The target is a radical SAM protein from Pseudomonadota.

Target sequence: MDEIVAAAGEPARYEEIVFGGLGEPTLRLYDLMAAALRLHGRGARIRLQTDGLASLVYGRDVTPDLEGGIDALSVSLNAQDEQTYNRYCRPMLPGAYRAMLDFVARAREFVPDIVLTATPGLDDVDMAACERLAGELGVKFGTRGHDEMNCRQ

Starting minibinder: MIRIGNFYVDAFVLPIRDEDGELRLKLVIAWFYVYDEQTLEELRAQLEYFESTLREMREAETEDENVKRSERFVERRIEELRRKIEEAER

In silico complex, binder last:
């Protein structure tokens, strides 16, 4: 973690520092939060890109742990319904889609900026329906390129 | 490259041009799974990730030193991944 904080250098020159990648950073939630809190304390705006399954994986509501270190949350919605989500994302745990939506709903108390994302151009994915779902949850909606897809967990 | 448990973590600077053409920078701290032997599917996914990242870096058309360093880093990762894919496909 010290190496990650050192690599940031002067955090103020970045619009955001984004924790993401093809892996799921919340599988190392407390290492992630240690770095995020240090960078945030130095004036960084922190965005976490996640599949939204951390509470399911940990077996408890972990959304309070995000407070104070995560300013923005991008959660991979990826599909308008559970059947389509399961087909594209092939989640390892049963109930993943519903758990992701619950994570988003609970995270609203602790993270001020939440965006659900989906990738345009997939045949069975209805982007307008995804956007309506985000609106129903009271969060923003955005598109995500294939390089930012976090779908296979 | 930084190792944290089951992850490799790479850091790089991603440039974005706003509506006014002003350069905005993001620092990406990218997490990737560590495997003893990576599958071809995993290698191809990582290659696509970095190839798309490099395209975004080049589209911003900037001479920012940190962006240029990140471009070189990403180019090296792409070459490494292509070599691994070729070895796996032999």
């Amino acid at each position: 973690m010290d190496e990650i904080v050192a690599a940031a250098g002067e955090p103020a020159r970045y619009e955001e520092i984004v924790f993401g990648g093809l892996g799921e950073p919340t599988l190392r939630l407390y290492d992630l939060m240690a770095a995020a809190l240090r960078l945030h304390g130095r004036g960084a705006r922190i965005r976490l890109q996640t599949d939204g399954l951390a509470s399911l994986v940990y077996g408890r509501d972990v959304t309070p742990d995000l407070e104070g270190g995560i300013d923005a949350l991008s959660v991979s919605l990826n599909a308008q319904d559970e059947q389509t989500y399961n087909r594209y994302c092939r989640p390892m745990l049963p109930g993943a889609y519903r758990a992701m939506l619950d994570f988003v709903a609970r995270a609203r108390e602790f993270v001020p900026d939440i965006v659900l994302t989906a990738t345009p151009g997939l045949d069975d994915v209805d982007m307008a329906a995804c956007e309506r779902l985000a609106g129903e949850l009271g969060v923003k909606f955005g598109t995500r390129g294939h390089d930012e897809m976090n779908c296979r967990q | 490259m930084i190792r944290i448990g089951n992850f490799y973590v790479d850091a790089f600077v991603l440039p974005i041009r706003d509506e006014d053409g002003e350069l905005r920078l993001k620092l990406v701290i990218a997490w990737f799974y560590v495997y003893d032997e990576q599958t071809l599917e995993e290698l191809r996914a990582q290659l696509e990730y970095f190839e798309s990242t490099l395209r975004e870096m080049r589209e911003a058309e900037t001479e920012d030193e940190n962006v240029k360093r990140s471009e070189r880093f990403v180019e090296r990762r792409i070459e490494e991944l292509r070599r691994k894919i070729e070895e796996a496909e032999r």

All structures and binding effects described here come from computational prediction, not from laboratory measurement.

What impact does K26→R/L27→E/E48→L have on this binder? Predicted binding strength drops sharply, so the starting design remains the current lead. On the binder's third strand, E27 keeps its backbone hydrogen bonds but loses leucine's packing against target Y14 and I17. A charge in this hydrophobic spot is the likely problem, since R26 preserves the salt bridge to target E16 and position 48 has little contact to lose.

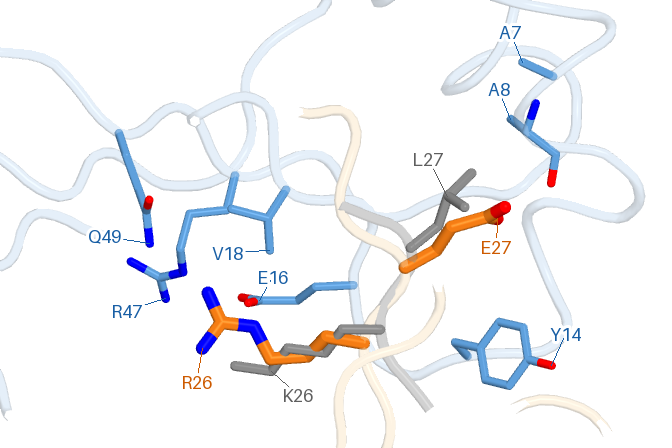
L27→E and K26→R near target A8, Y14, E16 and V18, with old side chains gray, new ones orange and target residues blue. These views use one predicted model apiece and draw its polar contacts as dashes; only those that persist from model to model count as bonds in the text.

What does I4→L/E48→R do to complex formation? It is predicted to leave it about the same, and neither mutation is kept. Binder L4, in the first strand, stays against target M1 and trades target I4 and D31 for R28. Binder R48 only grazes target D147.

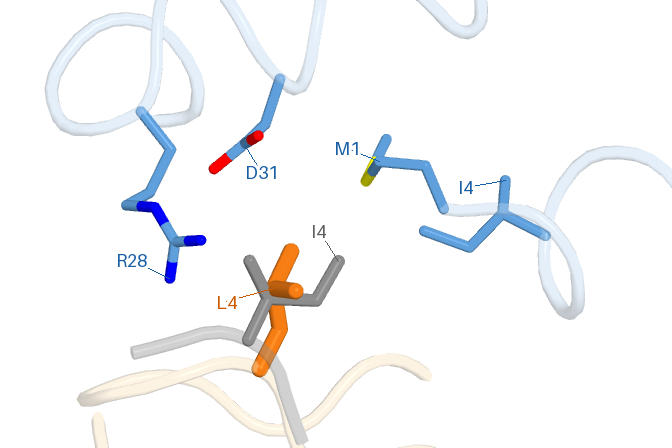
Binder I4→L beside target M1, I4, R28 and D31.

How would binding shift if the binder took on I29→L/A30→E? It is expected to weaken greatly. In the third strand, L29 still meets target I17 and F19 but loses target I4. E30 gains a hydrogen bond to the backbone of target G21, while binder Y49 loses contact with that glycine. Either altered shape or a crowded target loop could be responsible.

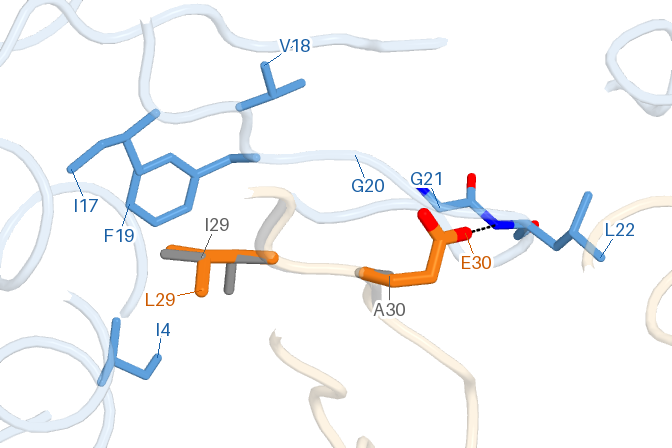
I29→L and A30→E among target I4, I17, F19 and G21.

Would Y33→P/Q38→E/N66→S hurt how the binder sticks? No, the prediction shows no real effect, and the current lead stays. P33, ending the third strand, still touches target G23 but gives up target L27 and a hydrogen bond to target E24. Those contacts may be dispensable, or offset by S66's new hydrogen bond to target R13. Binder position 38 makes no lasting contact.

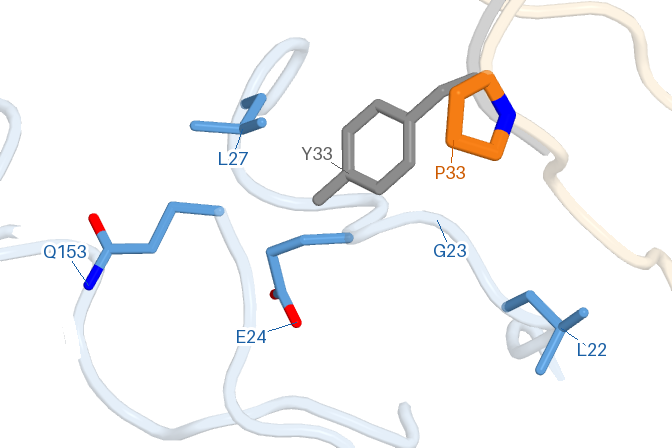
Y33→P next to target G23, E24 and L27.

Does the W31→F/Q46→K variant hold the target more tightly? Yes, according to the prediction, and it becomes the current lead. The smaller F31 ring loses target R28 but keeps F19, P25 and the backbone hydrogen bonds to the target's glycine-rich loop. Binder K46, like the glutamine before it, just brushes target L22. The contacts do not clearly explain the gain.

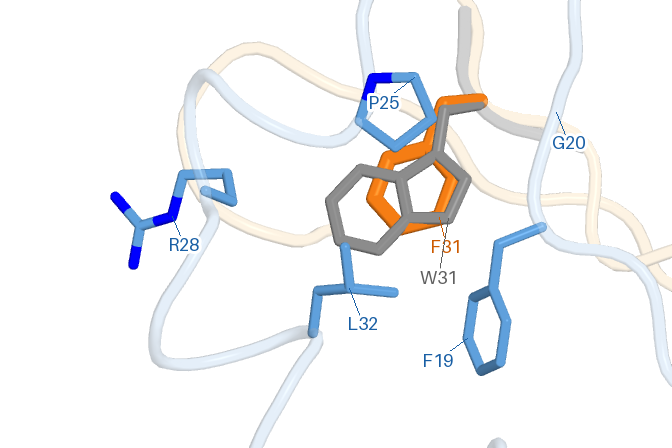
W31→F beside target F19, P25 and R28.

What is the impact of F7→D/K46→W/E56→Q? Computed binding strength decreases. In the binder's second strand, F7 covers target G23, E24, L27 and R28, whereas D7 offers only a salt bridge to R28. In the first helix, W46 gains contact with target L22 and Q56 leaves target H146. Losing the broad aromatic surface plausibly outweighs the additions.

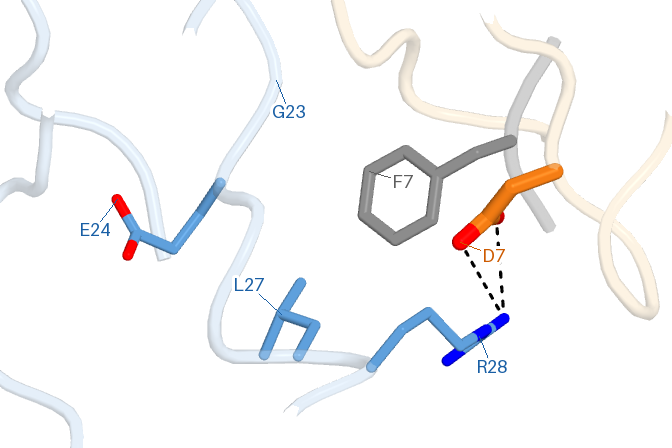
F7→D facing target G23, E24, L27 and R28.

How does R24→L/F31→Y/Y33→E affect complex formation? It is predicted to be disfavoured. Binder L24 and Y31 keep their predecessors' contacts, but E33 loses target L27 and the hydrogen bond to target E24. Proline gave those up in an earlier trial without a net penalty, so the cause may instead be placing a negative charge near E24, or adding a hydroxyl to ring 31.

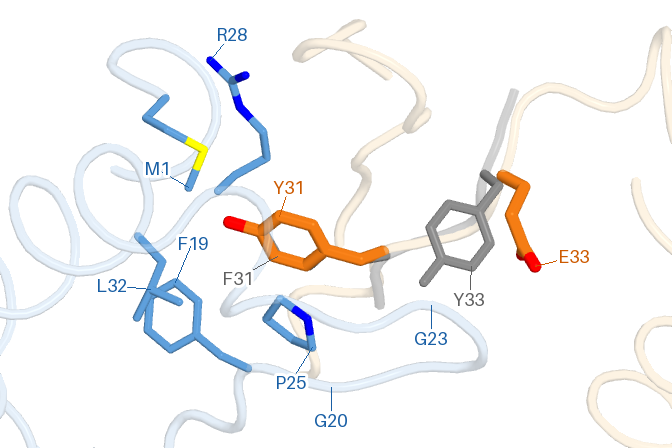
F31→Y and Y33→E near target F19, G23 and P25.

How would binding respond to F12→L/K26→F/I29→S? It would be much weaker, the prediction suggests. Binder S29 retains its backbone hydrogen bonds but is too small and polar to pack against target I4, I17 and F19. F26 forfeits the salt bridge to target E16, while position 12 has almost no contact to lose. Strand pairing alone appears insufficient.

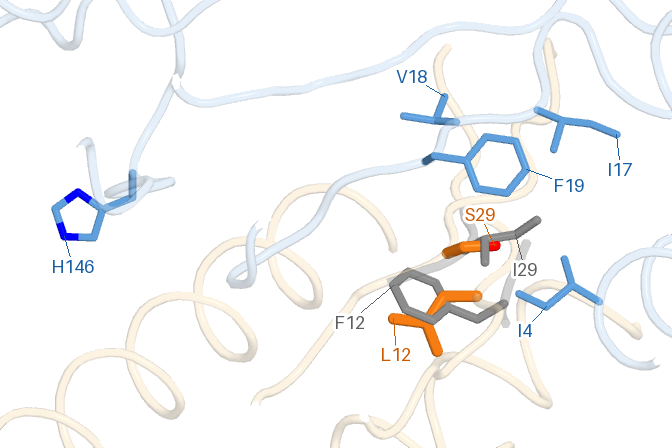
I29→S and F12→L with target I4, I17, F19 and H146.

Would L25→R/T53→R/E86→A hurt binding? No, it is predicted to help, and all three mutations enter the current lead. On the binder's first helix, R53 replaces threonine's contacts to target H146 with a salt bridge to D147 and packing against E148. Binder E48, Y49 and S52 also settle against this acidic patch. R25 keeps leucine's contacts and A86 has no steady ones, so charge pairing at 53 is the likeliest explanation.

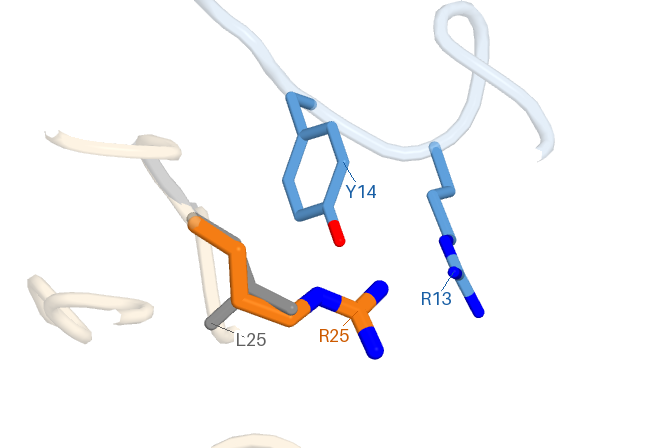
L25→R beside target R13 and Y14.

Does the R24→H/F31→H/R53→S variant grip more tightly? Seemingly not; its predicted grip loosens. Binder S53 loses both target D147 and E148. H31 still meets target F19 and P25 and adds a hydrogen bond, though it is more polar than phenylalanine, and H24 rests against target E15. The missing salt bridge probably contributes.

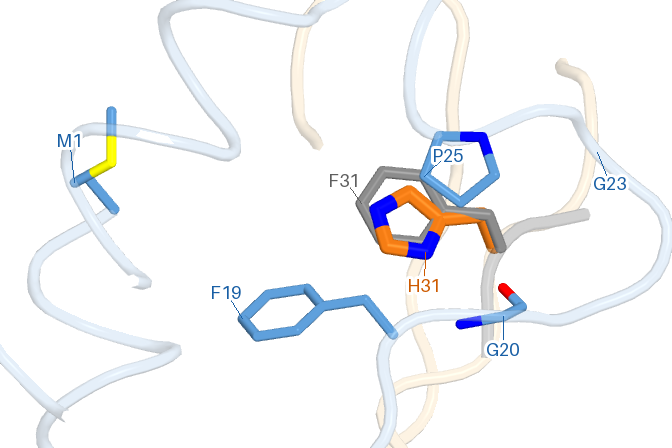
F31→H among target F19, G20, G23 and P25.

What impact does A11→I/I16→Y have? Predicted binding strength is essentially unaffected, so both are left behind. In the binder's second strand, I11 newly reaches I4 and A7 on a target helix, while Y16 skims target E15. Extra hydrophobic contact does not automatically improve a design.

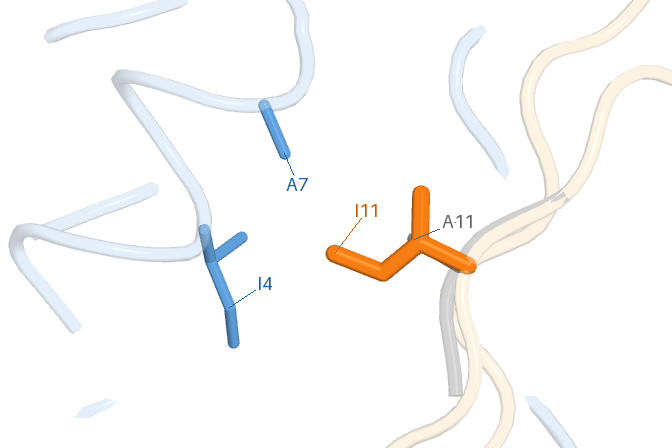
A11→I against target I4 and A7.

What happens to complex formation with V9→H/L27→F/Y33→A? The prediction disfavours it. Binder F27 keeps leucine's partners and adds target A7, but H9 trades packing on target I4 for a hydrogen bond to R28, and A33 loses nearly all contact. Binder F7 also slips off target G23, suggesting that the sheet sits less snugly.

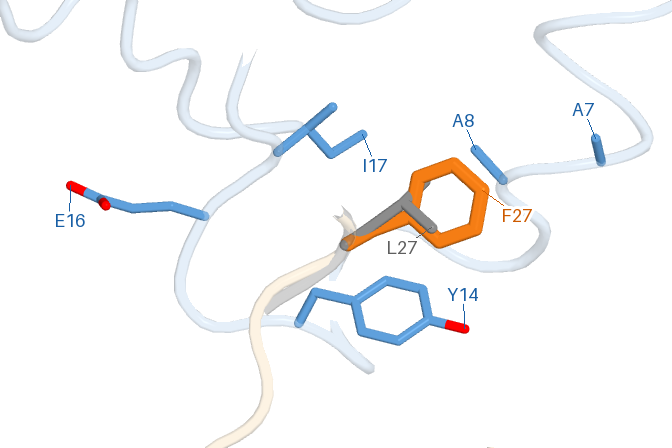
L27→F among target A7, A8, Y14 and I17.

How would binding change with Y33→P/E48→R/R53→T? It is expected to weaken. Binder T53 has no steady partner, so the salt bridge to target D147 disappears, and R48 and Y49 draw back from the acidic patch. P33 and R48 each appeared in neutral trials, which points toward the loss of R53.

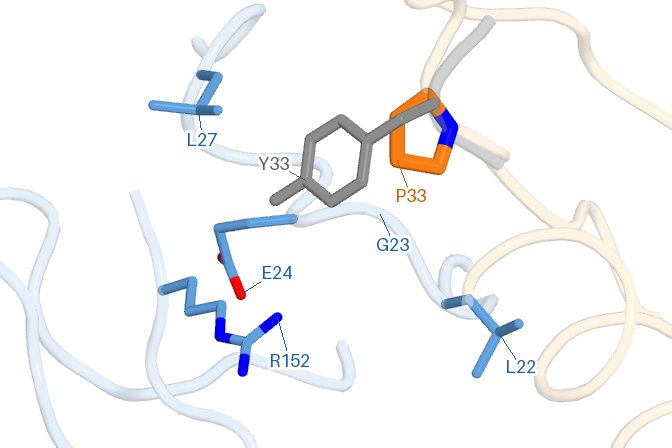
Y33→P near target G23, E24 and L27.

Would L27→F/F31→Q hurt how the binder sticks? Yes, it is predicted to hurt badly. Binder Q31 gains a hydrogen bond to the backbone of target E24 but abandons target F19 and P25. F27 again adds target A7, and binder F7 again loses contacts. The larger drop than in the earlier F27 trial suggests that a polar bond cannot replace ring packing at 31.

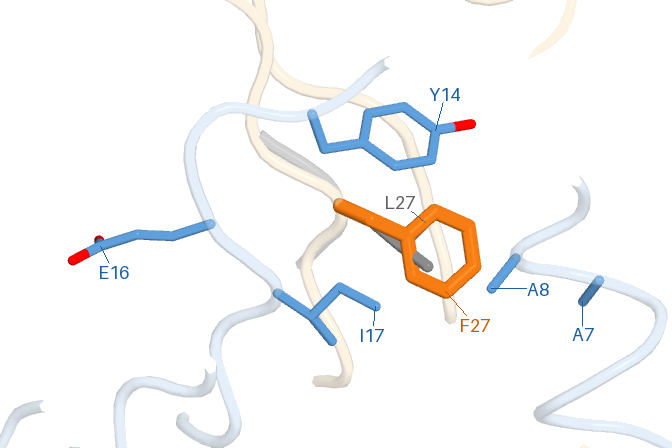
L27→F alongside target A7, A8, Y14 and I17.

Does the I4→V/R25→V/F31→W variant hold on more tightly? Seemingly not; its predicted grip stays similar, and the current lead stands. Binder V4 adds target D31, V25 keeps arginine's contacts with target Y14 and E15, and W31 reaches target M1 and R28 as well as F19 and P25. These positions appear to allow some variety.

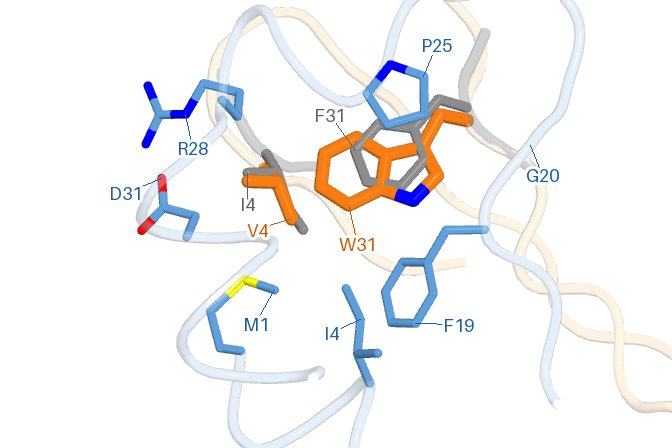
F31→W and I4→V near target M1, F19, P25, R28 and D31.

The best design overall carries L25→R/W31→F/Q46→K/T53→R/E86→A and is predicted, with a confident interface, to bind better than the start.

Final sequence: MIRIGNFYVDAFVLPIRDEDGELRRKLVIAFFYVYDEQTLEELRAKLEYFESRLREMREAETEDENVKRSERFVERRIEELRRKIAEAER

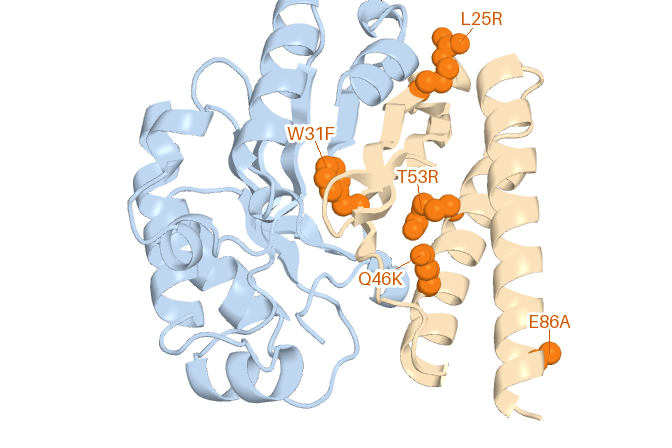
The final complex, with the target pale blue, the binder pale orange and side chains that differ from the start as orange spheres.

Because mutations always came in groups, single-position preferences are inferences. The predictions favor a binder strand that pairs with the target backbone from E15 to G23 and backs that pairing with well-fitted hydrophobic side chains. That means binder L27 against target A8, Y14 and I17, binder I29 against target I4, I17 and F19, and phenylalanine or tryptophan at 31 against target F19 and P25. They also favor keeping binder F7 across target G23, E24, L27 and R28, and positive charges at binder 26 and 53, facing target E16 and D147.

Binder positions 4 and 25 look more forgiving. The changes to avoid, on these predictions, are polar or charged side chains at 7, 27, 29 and 31, a bulkier ring at 27, leucine at 29 together with glutamate at 30, and a short, uncharged residue at 53.